Two tryptophans, one residue apart in a single loop, gave this site its character: broad aromatic surfaces for a binder to cover. The target was a DUF2690 domain-containing protein from Bacillales, and the binder a 72-residue minibinder.

Target sequence: MNKKTFFLSLFLLFTGSFTFNLEVFAEDHPYDGKTPSYNNCDGSVETKRSSYLKGPDNSNIGIVELRFSNMCKTAWARITMFKPIVWPWKANAFITRNTDGKRFSCESAGGNGEVLNGQTFCYTPMVYNLDPRTSYASGEYYLPNSDGVFQTRTDSY

Starting binder sequence: MRRSRSRALALLFVYQRLPEERTRELWRRYKEVEREVARASSPEEKRRIRAEFEEEMDRLMDEAVEEFLRRQ

In silico complex, binder last:
């Protein structure tokens, strides 16, 4: 009797908790984490949002773009530095889906790696972004062992 | 780390103002060093080649940063 009551209580608590989190699981999609070229998603792309990355004198040192595939309804981030990265600085970009917090960087599988010395850009893998989902892109130009020193994010799309 | 941050910021400021020709020359030199490293026969020689280049670049950038700070 007590064990049945315990399992029923645990099931109800788990079910209630699971109900509150169902929208998180409903956000998962097979395109999440895929490189932008997957299934030709990057064949029909627009930049839906962008934000300039400002440097120490408030000049534009790069741009962060939220890229969107109209074909696949996916979004990803790209950061482009206007001059190649110079040691000890590093740069990275991130895509974040607002509805469930799913987040990838250029270093995630499906991205092309963070921006290295002498390089200018990197991109993240995709997140599925069909309405009512929204996402934003962000980027950092930073020193190792420090949180981002120069950073920006786009508006959501 | 805080002193390193100030110098790194000054470095970035100076680097962003480098003319494109000087920027391209810097990265041409860097790529040449990478090729020398690739041709080196031992890990020790690779480290030596890189260390010499890094020291040279640190000196040049330190001088540029100090010049920039004096002009402020």

The tryptophans were the target's W87 and W89. Around them lay P84, V86 and P88, with N117 and G118 on a neighbouring loop. P56, Y141 and F150 made a second greasy patch next to W89, while K83 and D57 supplied a positive and a negative charge. In the starting design, binder helix 1 ran along W89 and the second patch, and helix 2 put W27 against P84, I85, V86, N117 and G118. Every structure here was modelled and every binding effect was inferred from such models, so all of them are predictions and none was measured. Each mutant was built on the working design, meaning the best one so far.

## Y15L

The first mutant changed Y15, on the binder's helix 1. The tyrosine lay against the target's K83, P84 and V86. Its side chain hydrogen-bonded to the backbone of P84, and its own backbone made a hydrogen bond to K83. Leucine is greasy and has no hydroxyl, so it could keep apolar contact but not the side-chain hydrogen bond.

Per the model, Y15L probably impaired recognition of the target, and by a large margin. The working design stayed as it was. The mutant's placement could not be modelled reliably, so there were no new contacts to read and the cause remained open.

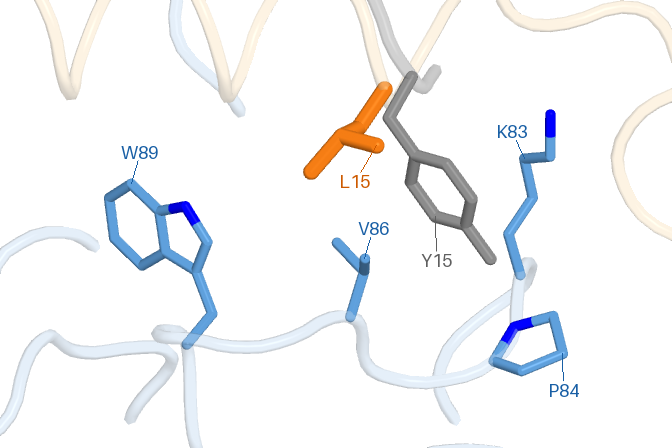
Close-up of Y15L laid onto the earlier design's pose, with the old side chain in gray, the new one in orange and the target's K83, P84, V86 and W89 in blue. Only one of the repeated predictions is pictured each time, with dashes for its possible hydrogen bonds; the text goes by what most predictions agree on, which may be fewer bonds.

## R3F

R3 sat in the loop before helix 1 and had no steady contact with the target. The substitution swapped a long, charged side chain for a flat aromatic one, close to the target's W87 and P88.

In the computed ranking, R3F rendered the binder stickier toward the target, a plain gain, and it was carried forward. F3 settled against W87, P88 and P144, and the binder's M1 also reached W87. The likely reason is that an aromatic ring suits a surface of tryptophan and proline better than an idle charge does.

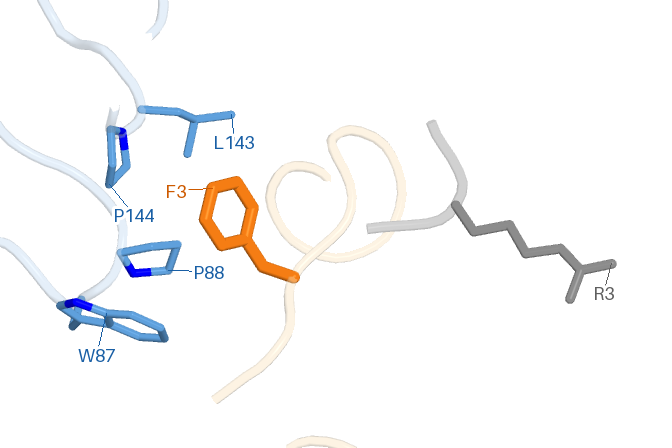
Close-up of R3F, with the old binder laid onto the new pose and the target's W87, P88, L143 and P144 drawn.

## L12V + W27I + M61L

Three substitutions came together. L12, on helix 1, filled the patch formed by the target's P56, W89, Y141 and F150. W27, on helix 2, covered P84, I85, V86, N117 and G118. M61, on helix 3, had no steady contact with the target. All three replacements were aliphatic, and isoleucine was much smaller than the tryptophan it replaced.

The binder bearing L12V + W27I + M61L was predicted to engage the target more tightly than the previous working design did, so all three were carried forward. V12 kept all four of the old contacts. I27 let go of I85 but added a backbone hydrogen bond to N117. The whole pose shifted: L11 reached W89, L26 reached V86 and Y30 reached W87, while F3 left P144, R5 left V149 and A8 lost its backbone hydrogen bond to W89. Perhaps the smaller side chain at 27 allowed a closer fit, but the mutant cannot say which substitution mattered.

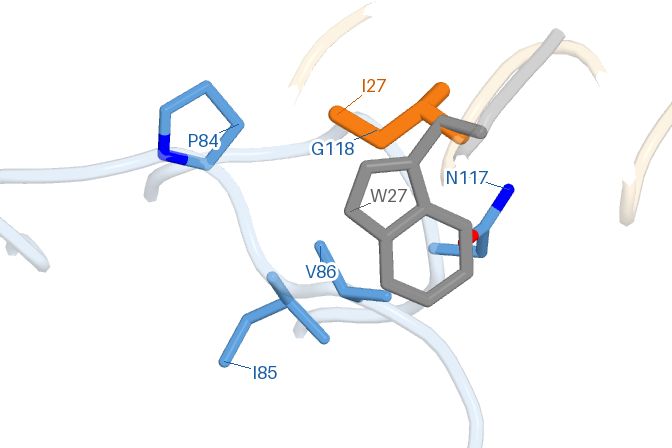
Close-up of W27I, with the old binder laid onto the new pose and the target's P84, I85, V86, N117 and G118 drawn.

## I27A

This mutant cut the new I27 down to alanine. The isoleucine rested against the target's P84, V86, N117 and G118, and its backbone hydrogen-bonded to N117.

Should the binder carry I27A, its affinity for the target was predicted to fall, and steeply. The working design was kept. A27 held on to the backbone hydrogen bond but lost all the side-chain contact. Y15 gained a backbone hydrogen bond to K83 and Y30 gained one to W87, while T23 lost its hydrogen bond to K83. Alanine was probably too small to fill the space beside P84 and V86.

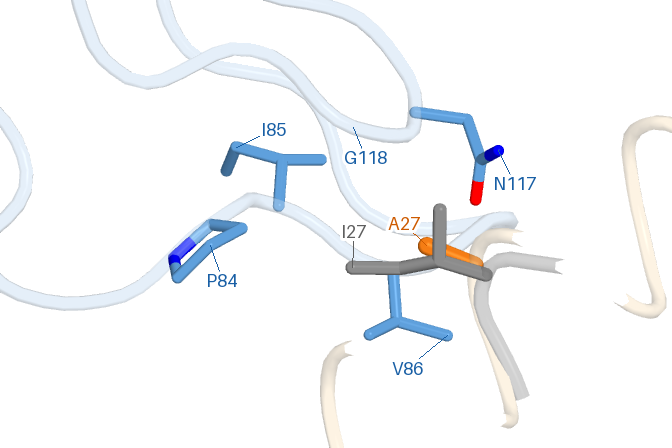
Close-up of I27A beside the target's P84, I85, V86, N117 and G118.

## Y15I + Q16M + Y30G

Y15 now touched the target's K83 and V86 and kept its side-chain hydrogen bond to the backbone of P84. Its neighbour Q16 lay against I61. On helix 2, Y30 covered W87 and N117. The mutant put aliphatic or greasy side chains at 15 and 16 and removed the side chain at 30 altogether.

Y15I + Q16M + Y30G was expected to weaken binding, and none of the three was kept. I15 touched only W89. M16 spread over I61, K83 and Y141, but G30 had little more than a graze of N117. M1 also left W87, and I27 left V86. Losing the aromatic ring beside W87 may have contributed, though the three substitutions were never separated.

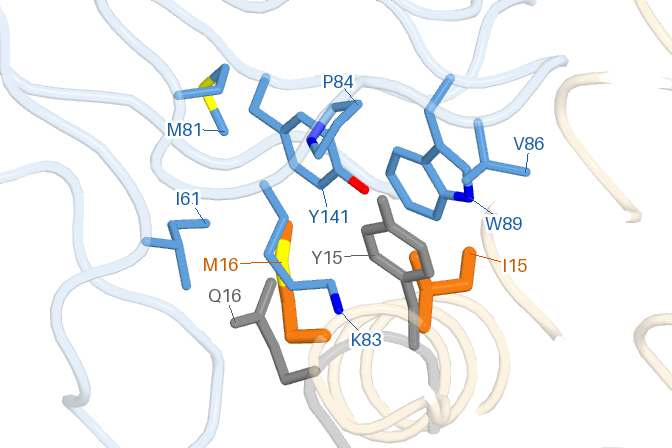
Close-up of Y15I and Q16M with the target's I61, M81, K83, P84, V86, W89 and Y141.

## R2S

R2, in the binder's leading loop, made only slight contact with the target's N145. Serine is short, polar and uncharged, so this substitution removed both reach and a positive charge.

Per the model, R2S probably left recognition of the target intact, and the working design did not change. S2 grazed N145 much as the arginine had, and L11 lost its contact with W89. The old side chain had probably been doing little at the interface, so little was lost with it.

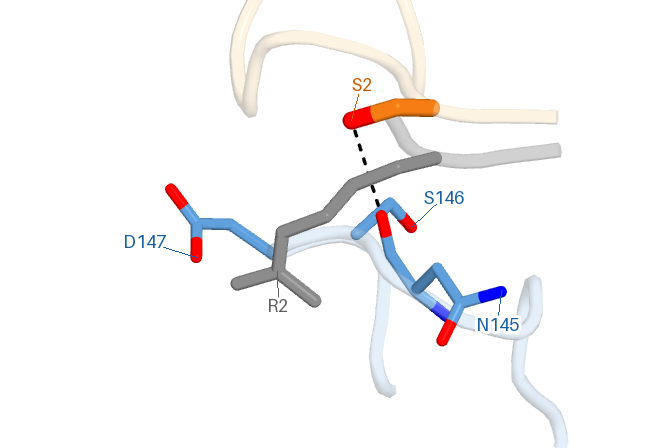
Close-up of R2S near the target's N145, S146 and D147.

## R17K + Y30L

R17, on helix 1, formed a salt bridge with the target's D57. Y30, on helix 2, lay against W87 and N117. Lysine keeps the positive charge at 17, whereas leucine replaces an aromatic ring with an aliphatic side chain at 30.

In the computed ranking, R17K + Y30L rendered the binder less sticky toward the target, so both were dropped. K17 kept the salt bridge. L30 touched V86 and N117 but no longer W87, and M1 and M57 let go of W87 as well. I27 lost its backbone hydrogen bond to N117. Small gains appeared elsewhere, from A8 to L143 and from Y15 and T23 to K83. Thinner cover over W87 is a plausible cause, but the pair was not split.

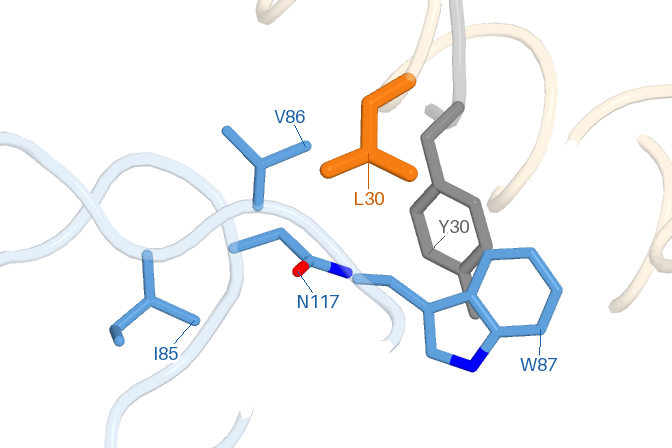
Close-up of Y30L with the target's I85, V86, W87 and N117.

## R2H

Position 2 came up again, still an arginine with a marginal touch on the target's N145. Histidine is shorter than arginine but can still hydrogen-bond.

The binder bearing R2H was predicted to engage the target as tightly as the working design did, and the arginine stayed. H2 made a side-chain hydrogen bond to the backbone of N145. One added polar contact at this edge of the site was probably worth little.

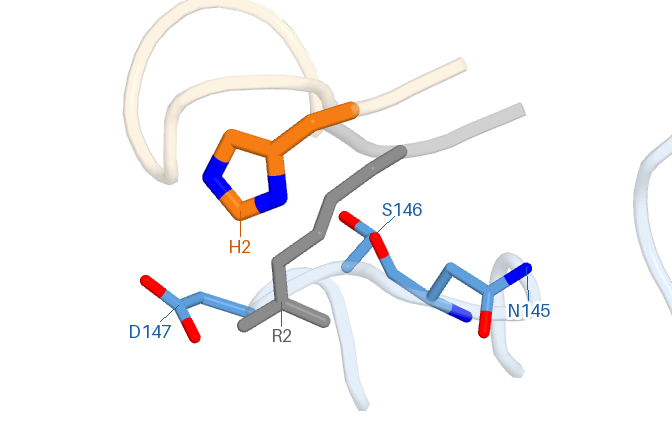
Close-up of R2H near the target's N145, S146 and D147.

## F13Y

F13, on helix 1, rested against the target's P56, close to the acidic D57. Tyrosine keeps the aromatic ring and adds a hydroxyl.

Should the binder carry F13Y, its affinity for the target was predicted to hold steady, so the phenylalanine remained. Y13 lay against D57 instead of P56. The ring was retained, which may be why so little changed.

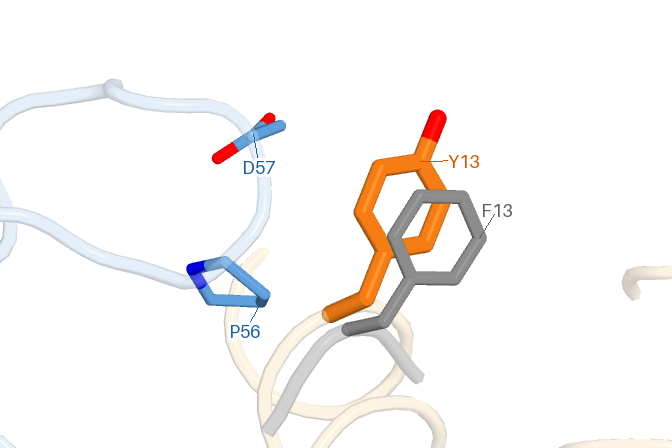
Close-up of F13Y with the target's P56 and D57.

## L18I + I27P + F53Q

L18, in the loop after helix 1, made a backbone hydrogen bond to the target's K83. I27 filled its place beside P84, V86, N117 and G118, with its backbone bonded to N117. F53, on helix 3, lay against W87. The mutant placed a branched residue at 18, a proline within helix 2 and a polar amide at 53.

L18I + I27P + F53Q was expected to weaken binding severely, and the working design stood. The model offered no trustworthy placement, so no contacts could be compared. Proline tends to disrupt helices, which makes I27P a suspect, but the other two substitutions cannot be cleared.

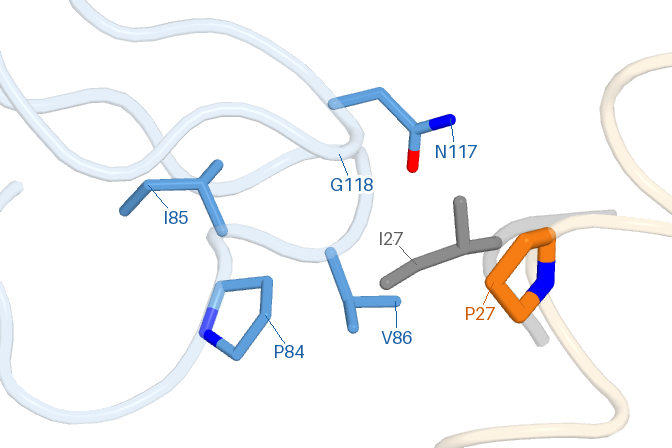
Close-up of I27P laid onto the earlier design's pose, with the target's P84, I85, V86, N117 and G118.

## L9D + V33M

L9, on helix 1, touched the target's P56 and F150. V33, on helix 2, had no steady contact with the target. The first substitution exchanged a greasy side chain for a short acidic one; the second exchanged one apolar side chain for another.

Per the model, L9D + V33M probably enhanced recognition of the target, and both were carried forward. D9 kept P56 but gave up F150, and M33 still touched nothing on the target. The contacts do not explain the gain, and the two substitutions were not tested apart.

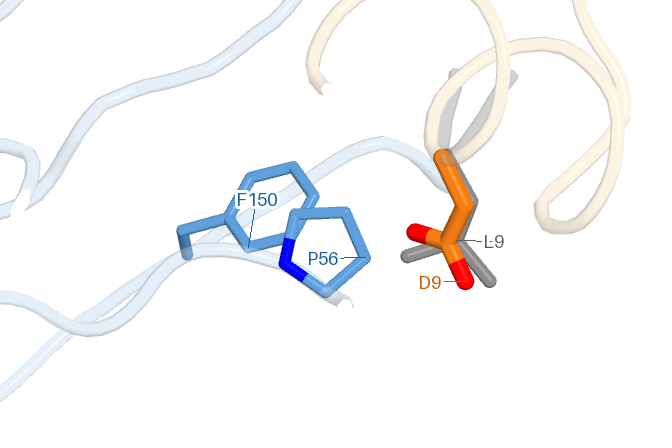
Close-up of L9D with the target's P56 and F150.

## A8S

A8, on helix 1, lay against the target's W89. Serine is nearly as small but polar.

In the computed ranking, A8S rendered the binder no more or less sticky toward the target, and the alanine was kept. S8 made only glancing contact with W89, L143, S146 and G148. The similar size of the two side chains probably accounts for the small effect.

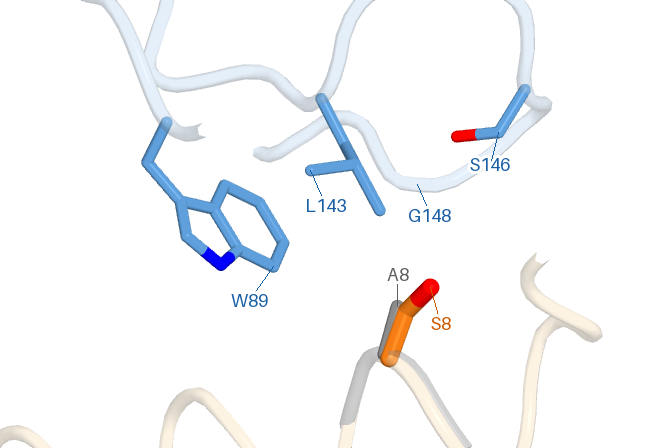
Close-up of A8S with the target's W89, L143, S146 and G148.

## F13Y, on the newer background

The same substitution was repeated now that the working design carried D9 and M33. F13 here rested against the target's D57 rather than P56.

The binder bearing F13Y was predicted to engage the target as tightly as the working design did, so F13 stayed again. Y13 also lay against D57. As before, keeping the aromatic ring probably kept the contact.

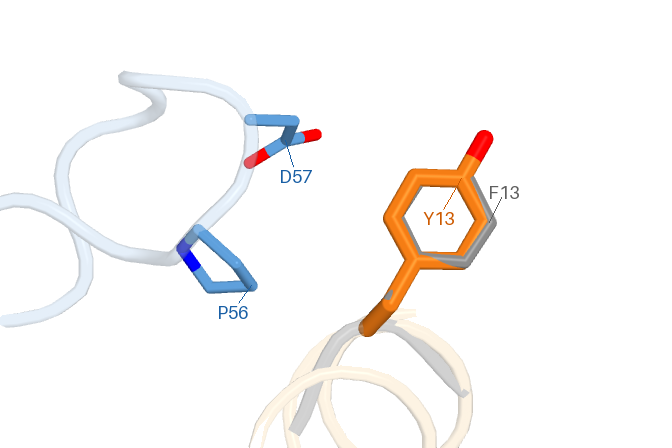
Close-up of F13Y with the target's P56 and D57, on the newer background.

## D9M + F13K + R17N

All three positions were on helix 1. D9 touched the target's P56, F13 lay against D57, and R17 held its salt bridge with D57. The mutant made position 9 greasy again, gave 13 a positive charge and took the charge away from 17.

Should the binder carry D9M + F13K + R17N, its affinity for the target was predicted to hold steady, and the working design was left alone. M9 reached both P56 and F150. K13 touched P56 and formed a salt bridge with D57, while N17 had no steady contact. T23 lost its hydrogen bond to K83. The new salt bridge may have stood in for the old one, though D9M could also have shifted the balance.

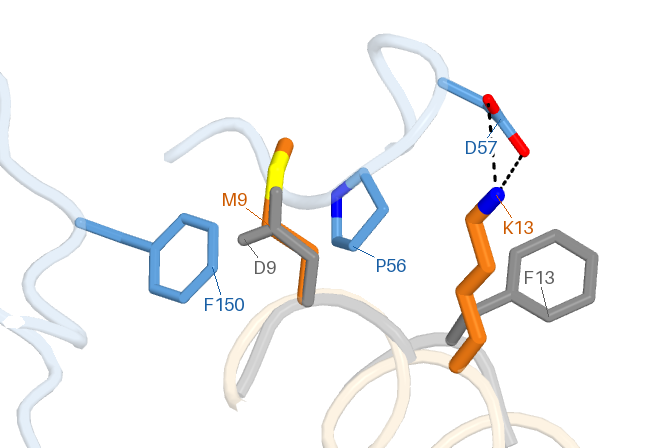
Close-up of D9M and F13K with the target's P56, D57 and F150.

## Y15L, on the newer background

Y15L returned on a binder that had since gained F3, D9, V12, I27, M33 and L61. The tyrosine still touched the target's K83 and V86, and its side chain still hydrogen-bonded to the backbone of P84.

Y15L was now expected to improve binding, and it was carried forward. L15 lay against V86 and W89, giving up K83 and the hydrogen bond. M1 and F3 both gained contact with P88, while I27 left V86. Greasy contact with W89 may have outweighed the lost polar one. The opposite prediction on the starting design shows that the effect depended on the rest of the binder.

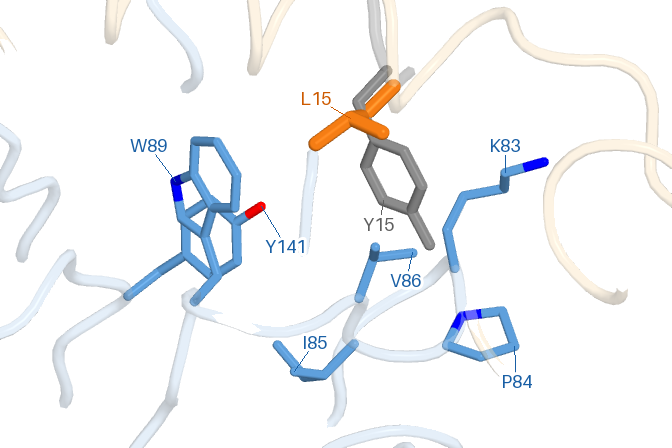
Close-up of Y15L with the target's K83, P84, I85, V86, W89 and Y141, on the newer background.

## I27L

I27 now touched the target's P84, N117 and G118, with its backbone still hydrogen-bonded to N117. Leucine has the same size and greasiness but branches differently.

Per the model, I27L probably left recognition of the target intact, and isoleucine was kept. L27 touched V86 and G118 and preserved the backbone hydrogen bond, while L15 lost W89. Equal bulk probably explains the equal standing.

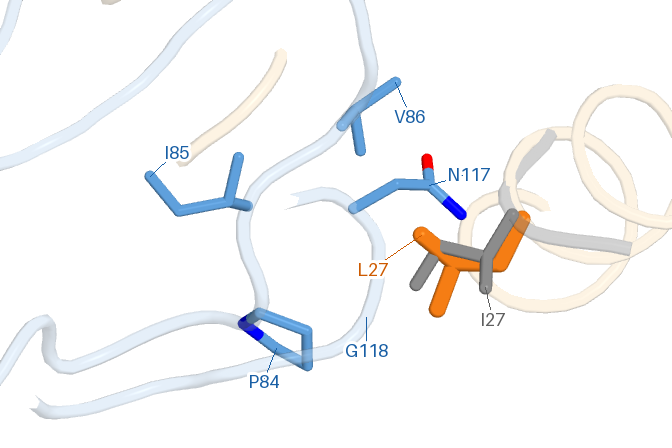
Close-up of I27L with the target's P84, I85, V86, N117 and G118.

## E54A + D58F

Both positions were on helix 3. E54 lay against the target's W87, and D58 had no steady contact. The mutant removed two negative charges and added a large aromatic side chain.

In the computed ranking, E54A + D58F rendered the binder far less sticky toward the target, and neither was kept. A54 still touched W87, and F58 reached W87 and P88. However, M1 lost both of those residues and F3 lost P88, although L15 gained a backbone hydrogen bond to K83. The bulky F58 may have crowded out the leading loop, but the pair was not separated.

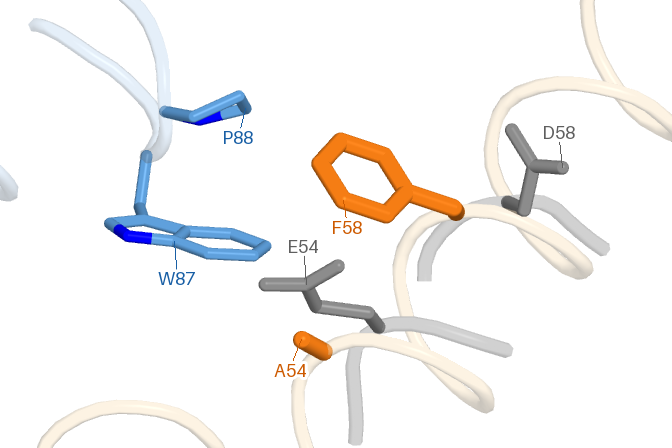
Close-up of E54A and D58F with the target's W87 and P88.

## The final design

The best design was the one reached with the second Y15L. It carried R3F, L9D, L12V, Y15L, W27I, V33M and M61L, and was predicted to bind far better than the starting design.

Final binder sequence: MRFSRSRADALVFVLQRLPEERTRELIRRYKEMEREVARASSPEEKRRIRAEFEEEMDRLLDEAVEEFLRRQ

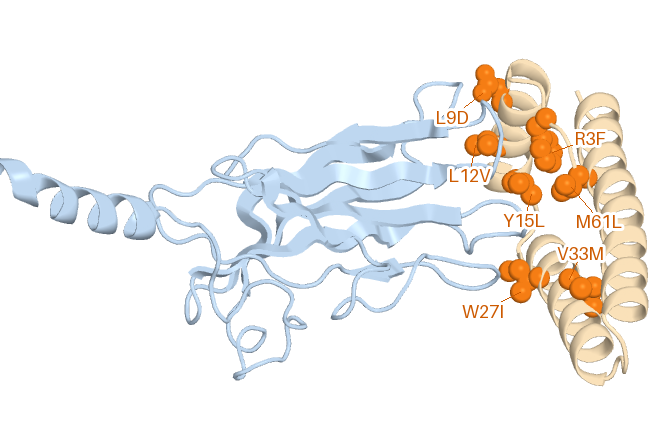
The whole final complex, with the target in pale blue, the binder in pale orange and the side chains that differ from the start as orange spheres.

## What this target wants from a binder

The predictions favor greasy cover over W87, P88 and W89. In the final model, M1, Y30, F53, E54 and M57 touched W87, M1 and F3 touched P88, and V12 and L15 touched W89. An aromatic side chain at position 3 is the best-supported choice here, since R3F was tested alone. Y30 looks worth keeping, but its replacements by glycine and leucine were only tried alongside other changes.

Position 27 calls for a mid-sized aliphatic side chain beside P84, N117 and G118. Isoleucine and leucine were predicted equal, and alanine was far worse. Proline is best avoided, although it was tested only in a group. Position 15 favors leucine in the final binder, but not in the starting one, so it should be retested whenever its surroundings change.

Valine at 12 suits the patch of P56, W89, Y141 and F150, with the doubt that it arrived in a group. Near D57, a positive charge at 17, or possibly at 13 instead, is a sensible choice, and position 13 also accepted either phenylalanine or tyrosine. Positions 2 and 8 tolerated the small changes tried. Aspartate at 9 came with a gain that the contacts do not explain.

The predictions advise against adding bulk at 58 while removing the acid at 54, since that pairing coincided with the loss of the leading loop's hold on W87 and P88.